Side-chain recognition between a nanobody and an antitermination protein

The target was an antitermination protein from Burkholderiaceae, possibly a single domain of it: MFKDKYASDVRSSNLAWNEREEKAIDRLTAIGMSDQLGAALFRFKFGSDAFSGKRAIHLLAHKAKCNLGVELSYATKLATACIKEFVLDNCVPCNGTGLILNGARYDKCGKCGGSGVKRHSDSERALAAGLPVENFARNHQKKFDQVMTCMMASVAATGAKTRQLLRDAA

The starting binder, a nanobody numbered sequentially along its chain, was: QVQLQESGGGLVQAGGSLRLSCAASGSISGIDGMGWYRQAPGKQRELVAVIVFRRISYADSVKGRFTISRDNAKNTVYLQMDSLRPEDTAVYYCNAQDFANGGLEYWGQGTQVTVSS

All structures and effects described here came from comparing computed predictions, and none was measured.

The first variant carried A100V, in the binder's CDR3. Predicted binding went down relative to the starting design, which remained the parent. Valine touched the same target residues as alanine had, Lys77, Thr80 and Ala129, while the binder's Phe53 lost contact with the target's Ile83 and Leu88. The branched side chain found no new partner and may have disturbed the fit elsewhere.

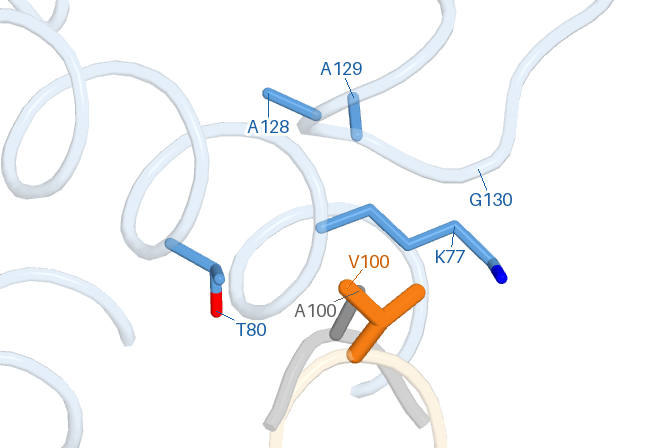
A100V beside the target's Lys77, Thr80 and Ala129, with the old side chain gray, the new one orange and target residues blue. Throughout, dashed lines are the polar contacts of just the one model drawn; the discussion ignores those that don't recur across predictions.

V52P and F53H were combined in CDR2. Their predicted effect on binding was a large reduction, and the variant could not be placed reliably on the target. In the parent, Val52 lay against the target's Phe44 and Ala50, and Phe53 against Phe44, Ile83, Lys84 and Leu88. Proline restricts the backbone and histidine is more polar than phenylalanine, so either could have upset this largely hydrophobic contact.

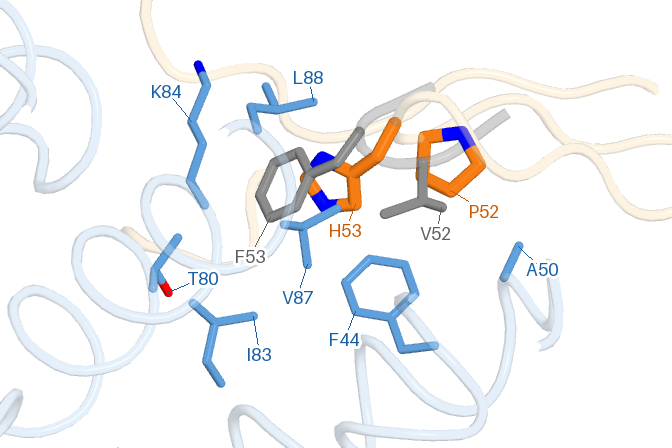
V52P and F53H laid onto the parent's pose, near the target's Phe44, Ala50, Ile83 and Lys84.

R54K in CDR2, together with L104A in CDR3, was predicted to be detrimental to binding. Lysine kept arginine's contact with the target's Leu88, and position 104 had no lasting contact in either form. The binder's Arg55, however, no longer rested against the target's Val87. That small change neither explained the decline well nor showed which edit caused it.

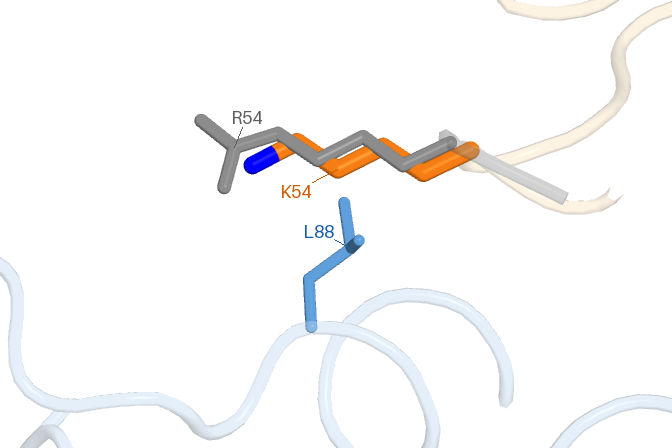
R54K beside the target's Leu88.

With S57K, in CDR2, predicted binding fell sharply. Ser57 had formed a hydrogen bond to the backbone of the target's Ala50, whereas lysine only grazed Asp49 and Ala50 and made no salt bridge with the aspartate. A short hydroxyl side chain apparently suited this close approach to the backbone better than a long, charged one.

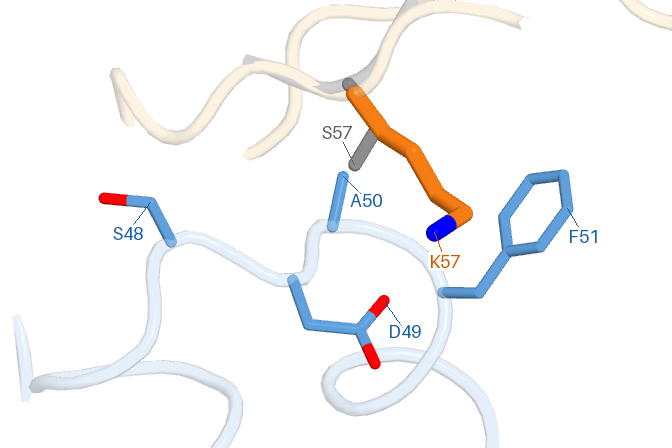
S57K beside the target's Ser48, Asp49 and Ala50.

The computed effect of R54Y, also in CDR2, was a reduction in binding. Tyrosine leaned on the target's Leu88, a loop residue, just as arginine had. The ring gained no further partner, and the contacts offered no clear reason for the loss.

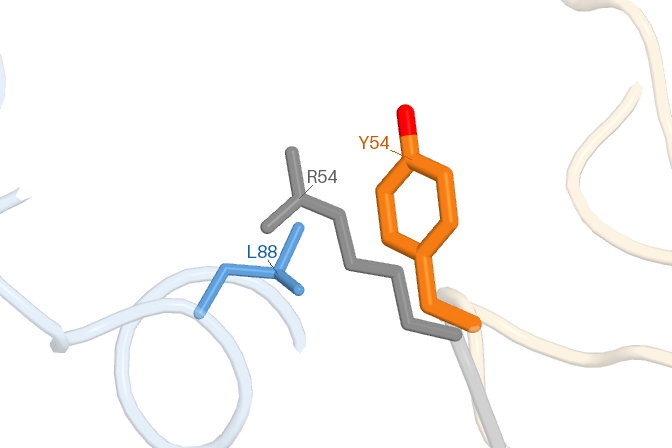
R54Y beside the target's Leu88.

The CDR2 edit V52M was likely, by prediction, to hinder binding. Methionine kept the contact with the target's Phe44 but gave up Ala50, reaching to Gly53 and Ile57 instead, and the binder's Val50 came against the target's Phe51. Longer reach did not help, perhaps because a flexible chain fitted the space by Phe44 and Ala50 less snugly than a branched one.

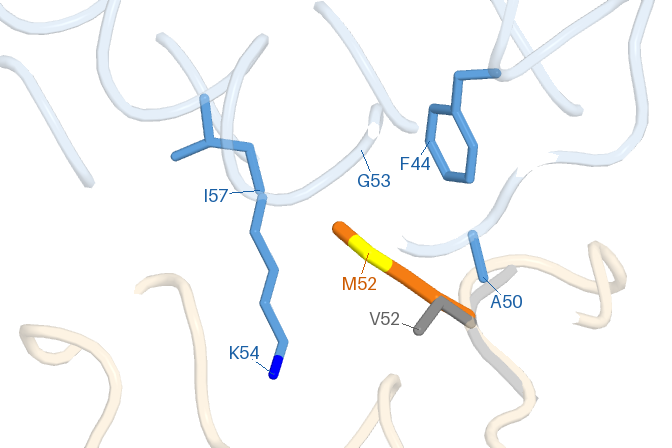
V52M among the target's Phe44, Ala50, Gly53 and Ile57.

When D32F in CDR1 was paired with V52I in CDR2, predicted binding dropped steeply and no dependable binding mode emerged. The parent's Asp32 had sat at the edge of contact with the target's Lys84, and Val52 against Phe44 and Ala50. Replacing a carboxylate near a lysine with a bulky ring was the more drastic chemical change, but this variant could not separate the two edits.

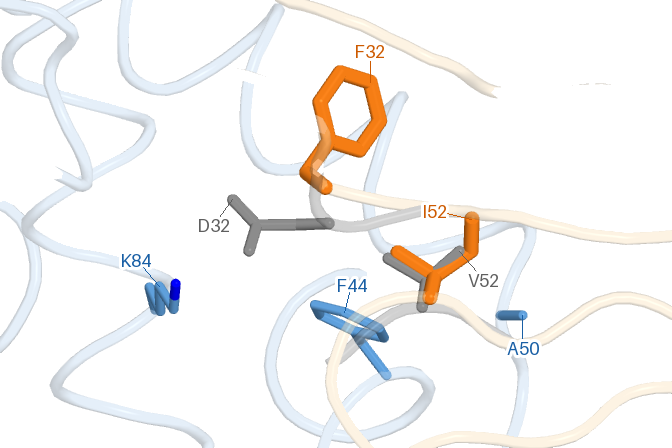
D32F and V52I laid onto the parent's pose, near the target's Phe44, Ala50 and Lys84.

F53G and R55D, both in CDR2, had a strongly negative predicted effect, and the binder's position on the target again became uncertain. Glycine removed the ring that had lain against the target's Phe44, Ile83, Lys84 and Leu88. Aspartate replaced an arginine that had hydrogen-bonded to the backbone of Phe44, Lys45 and Val87. Lost hydrophobic surface and a negative charge near backbone carbonyls were both plausible causes.

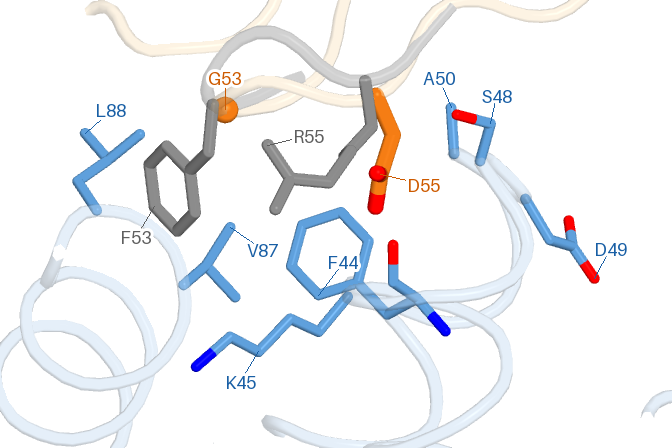
F53G and R55D laid onto the parent's pose, near the target's Phe44, Lys45, Val87 and Leu88.

R55M in CDR2 with N101D in CDR3 was expected to be unfavorable for binding. Methionine still touched the target's Phe44 and Lys45 but lost Ser48, Val87 and arginine's backbone hydrogen bonds. Asn101 had hydrogen-bonded to the target's Lys77, yet aspartate held no steady contact despite its complementary charge. The binder's Ser57 gained a bond to the backbone of the target's Ser48. Either edit could have caused the decline.

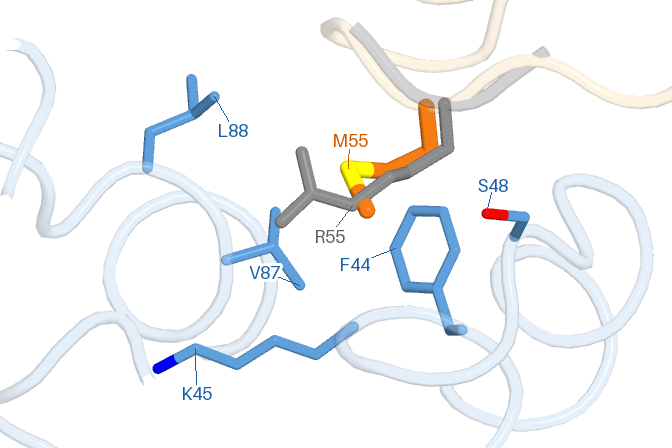
R55M beside the target's Phe44, Lys45, Ser48 and Val87.

With V52I in CDR2 and A100P in CDR3, predicted binding went up, and this variant became the parent. Isoleucine kept the target's Phe44 and Ala50 and added Lys54. Proline kept Lys77 and Ala129 but left Thr80. The binder's Val50 also met the target's Phe51, and its Gln97 hydrogen-bonded to Lys54. Isoleucine may have filled its space better, and proline may have steadied the loop, though neither was tested alone. Since V52I was tolerated here, D32F became the likelier cause of the earlier collapse.

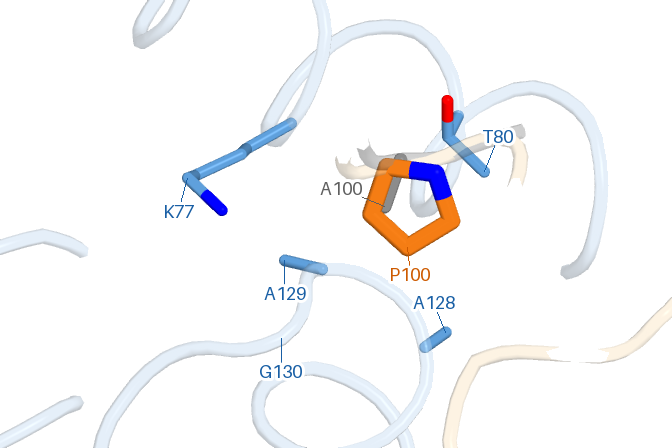
A100P beside the target's Lys77, Thr80 and Ala129.

The modelled effect of F53L, in CDR2, was weaker binding than the new parent's. Leucine maintained contact with the target's Phe44 and Lys84 but no longer reached Ile83. Hydrophobic character alone seemed insufficient, and the broad aromatic ring was probably needed to span these helical residues.

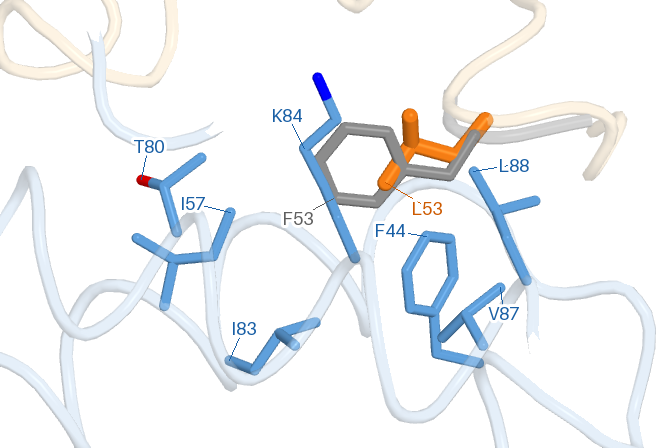
F53L among the target's Phe44, Ile83 and Lys84.

D32S in CDR1 with R55S in CDR2 was predicted to be highly detrimental to binding. In this parent Asp32 formed a salt bridge with the target's Lys84, which serine lost, merely brushing Thr80. Ser55 kept a hydrogen bond to the backbone of the target's Phe44 and touched Phe44 and Ala50, but let go of Lys45 and Val87. The missing charge pair was a plausible cause, although its share could not be isolated.

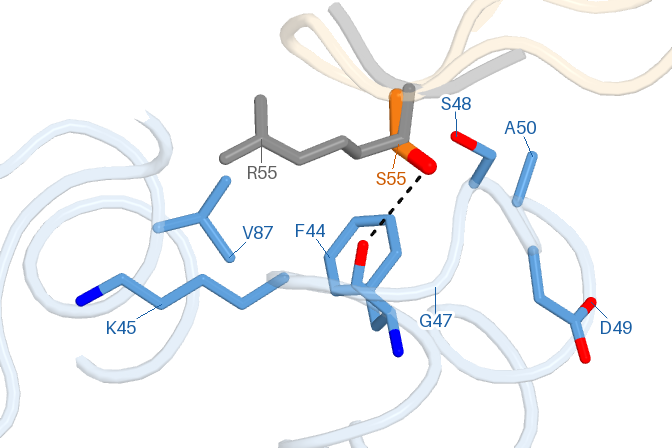
R55S beside the target's Phe44, Lys45, Ala50 and Val87.

With the CDR2 edit F53T, predicted binding fell a long way, and the variant had no trustworthy placement. Threonine is small and partly polar, and presumably could not cover the target's Phe44, Ile83 and Lys84 as the ring had. This single edit supported the view that the binder's Phe53 anchored the interface.

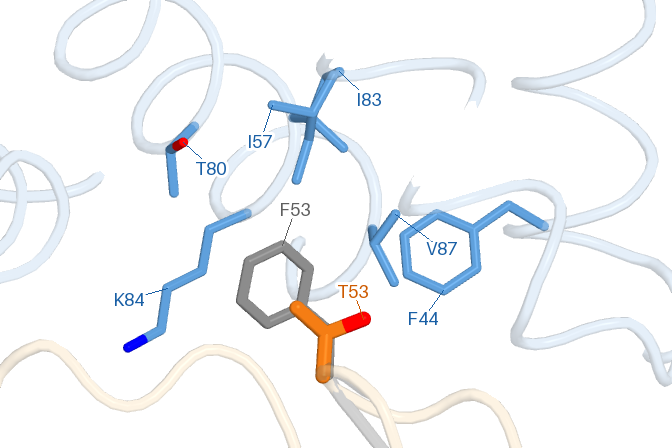
F53T laid onto the parent's pose, near the target's Phe44, Ile83 and Lys84.

The predicted effect of R55F, in CDR2, was a large loss of binding. The ring touched the target's Phe44, Lys45 and Val87 but gave up Ala50 and arginine's backbone hydrogen bonds. Its neighbors changed partners too: the binder's Phe53 gained Val87 but lost Ile83, and Arg54 hydrogen-bonded to the backbone of Val87. A rigid, bulky group here may have pushed Phe53 out of its best position.

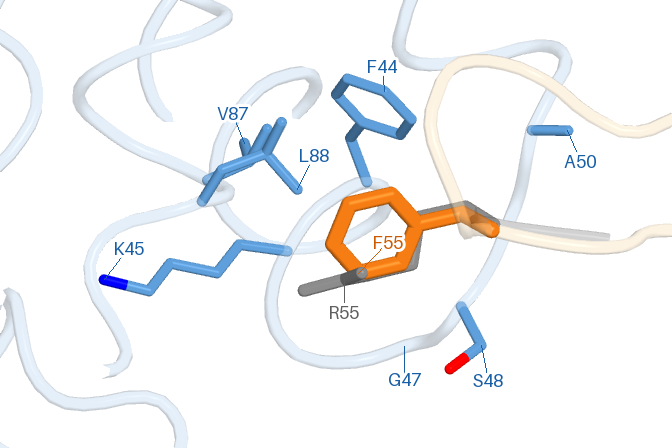
R55F beside the target's Phe44, Lys45, Ala50 and Val87.

F99W and G102D, both in CDR3, were computed to be very unfavorable for binding. Tryptophan kept phenylalanine's contacts with the target's Lys54 and Ile57 and added Phe44 and Gly53, while aspartate, like glycine, only skimmed Thr76. The binder's Glu105 gained a salt bridge with Lys54 and its Ser57 a bond to the Ser48 backbone, but Ile52 lost its contact with Lys54 and Gln97 its hydrogen bond. The larger ring may have crowded that region, or the loop may have needed glycine's flexibility.

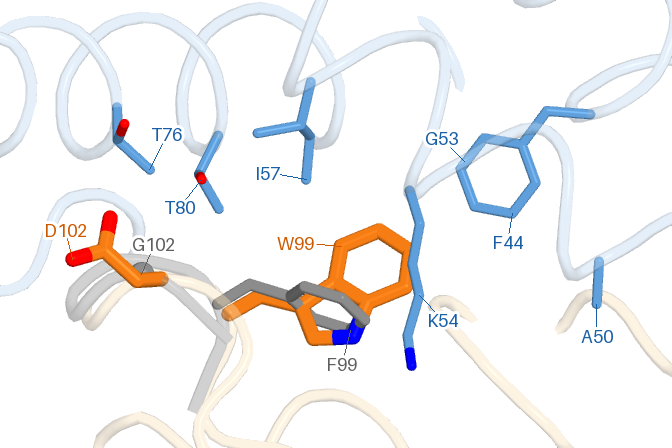
F99W and G102D near the target's Phe44, Lys54, Ile57 and Thr76.

With P100D, in CDR3, predicted binding went down greatly and the binder shifted on the target. Aspartate left proline's partners, Lys77 and Ala129, to form a salt bridge with Lys84 and touch Leu127. The binder's Val50, Ser57 and Phe99 found new contacts, but in CDR2 Phe53 lost the target's Ile83, Arg54 lost Leu88, and Arg55 lost its bond to the Val87 backbone. The new charge pair apparently came at the expense of the wider fit.

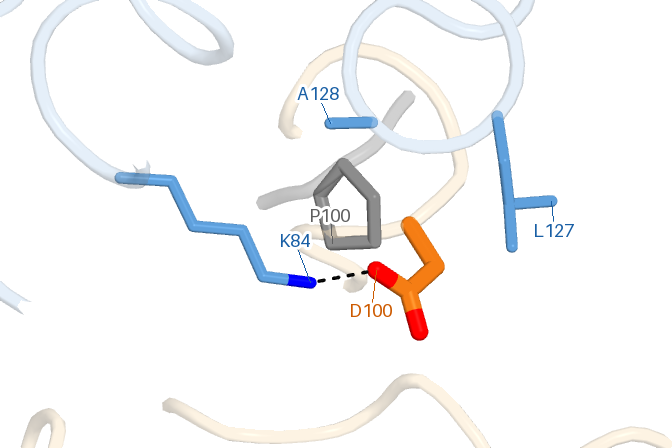
P100D near the target's Lys84 and Leu127, with the parent laid onto the variant's pose.

The predicted effect of R55V, in CDR2, was an improvement, and this variant became the parent. Valine gave up arginine's hydrogen bonds and nestled against the target's Phe44, Ser48 and Ala50. The binder's Arg54 took over bonding to the Val87 backbone, Ser57 added a bond to the Ser48 backbone, and Phe53 gained Val87. R55F had produced some of the same gains, but here Phe53 also kept Ile83. A compact nonpolar side chain probably let its neighbors settle closer without displacing them.

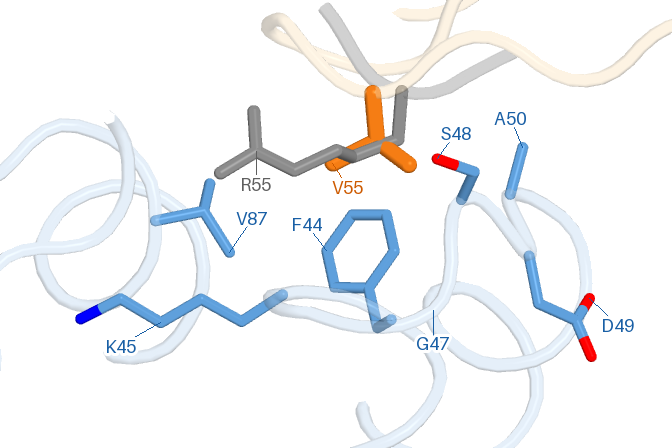
R55V beside the target's Phe44, Ser48 and Ala50.

F99V, in CDR3, was likely to be detrimental to binding in the prediction, and was not kept. Phe99 had lain against the target's Lys54 and Ile57 and made a backbone hydrogen bond to Thr80. Valine only touched Thr80, and the binder's Val50 lost the target's Phe51. The shorter side chain seemed unable to reach the helix bearing Lys54 and Ile57.

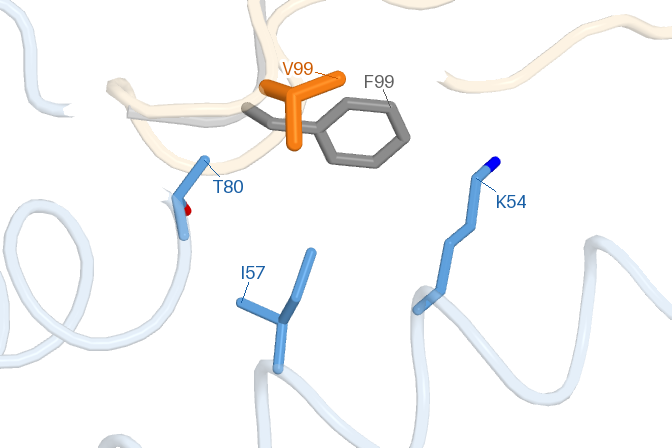
F99V near the target's Lys54, Ile57 and Thr80.

The best design carried V52I, R55V and A100P. It was predicted to bind far better than the starting nanobody, with a confidently modelled interface, and its sequence was: QVQLQESGGGLVQAGGSLRLSCAASGSISGIDGMGWYRQAPGKQRELVAVIIFRVISYADSVKGRFTISRDNAKNTVYLQMDSLRPEDTAVYYCNAQDFPNGGLEYWGQGTQVTVSS

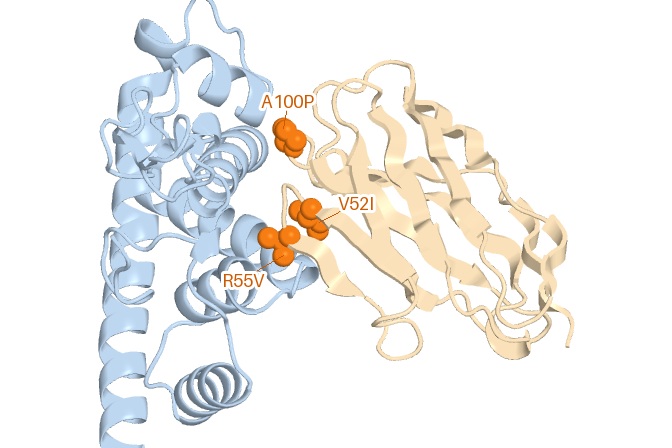
The final complex, with the target pale blue, the binder pale orange and the side chains changed by V52I, R55V and A100P as orange spheres.

For this target, the predictions favored a hydrophobic center built around its Phe44. They favored phenylalanine at binder position 53, covering Phe44, Ile83, Lys84, Val87 and Leu88, flanked by the compact branched side chains of Ile52 and Val55, which both also met Ala50. A second ring, the binder's Phe99, lay against the target's Lys54 and Ile57. The binder's Leu47 and Val50 covered Phe51, and its Pro100 sat against Thr80 and Ala129.

Around that center, the favored design placed polar groups precisely. The binder's Arg54 bonded to the target backbone at Lys45 and Val87, and its Ser57 at Ser48 and Ala50. The binder's Asp32, Gln97 and Asn101 met the target's Lys84, Lys54 and Lys77, respectively, although their individual contributions were not isolated.

The predictions disfavored smaller side chains at binder positions 53 and 99, methionine at 52, tyrosine at 54, phenylalanine at 55, lysine at 57, and valine or aspartate at 100. Adding aspartates never improved predicted binding, despite the target's lysines, and extra bulk or a new salt bridge did not pay when the established contacts of CDR2 were lost.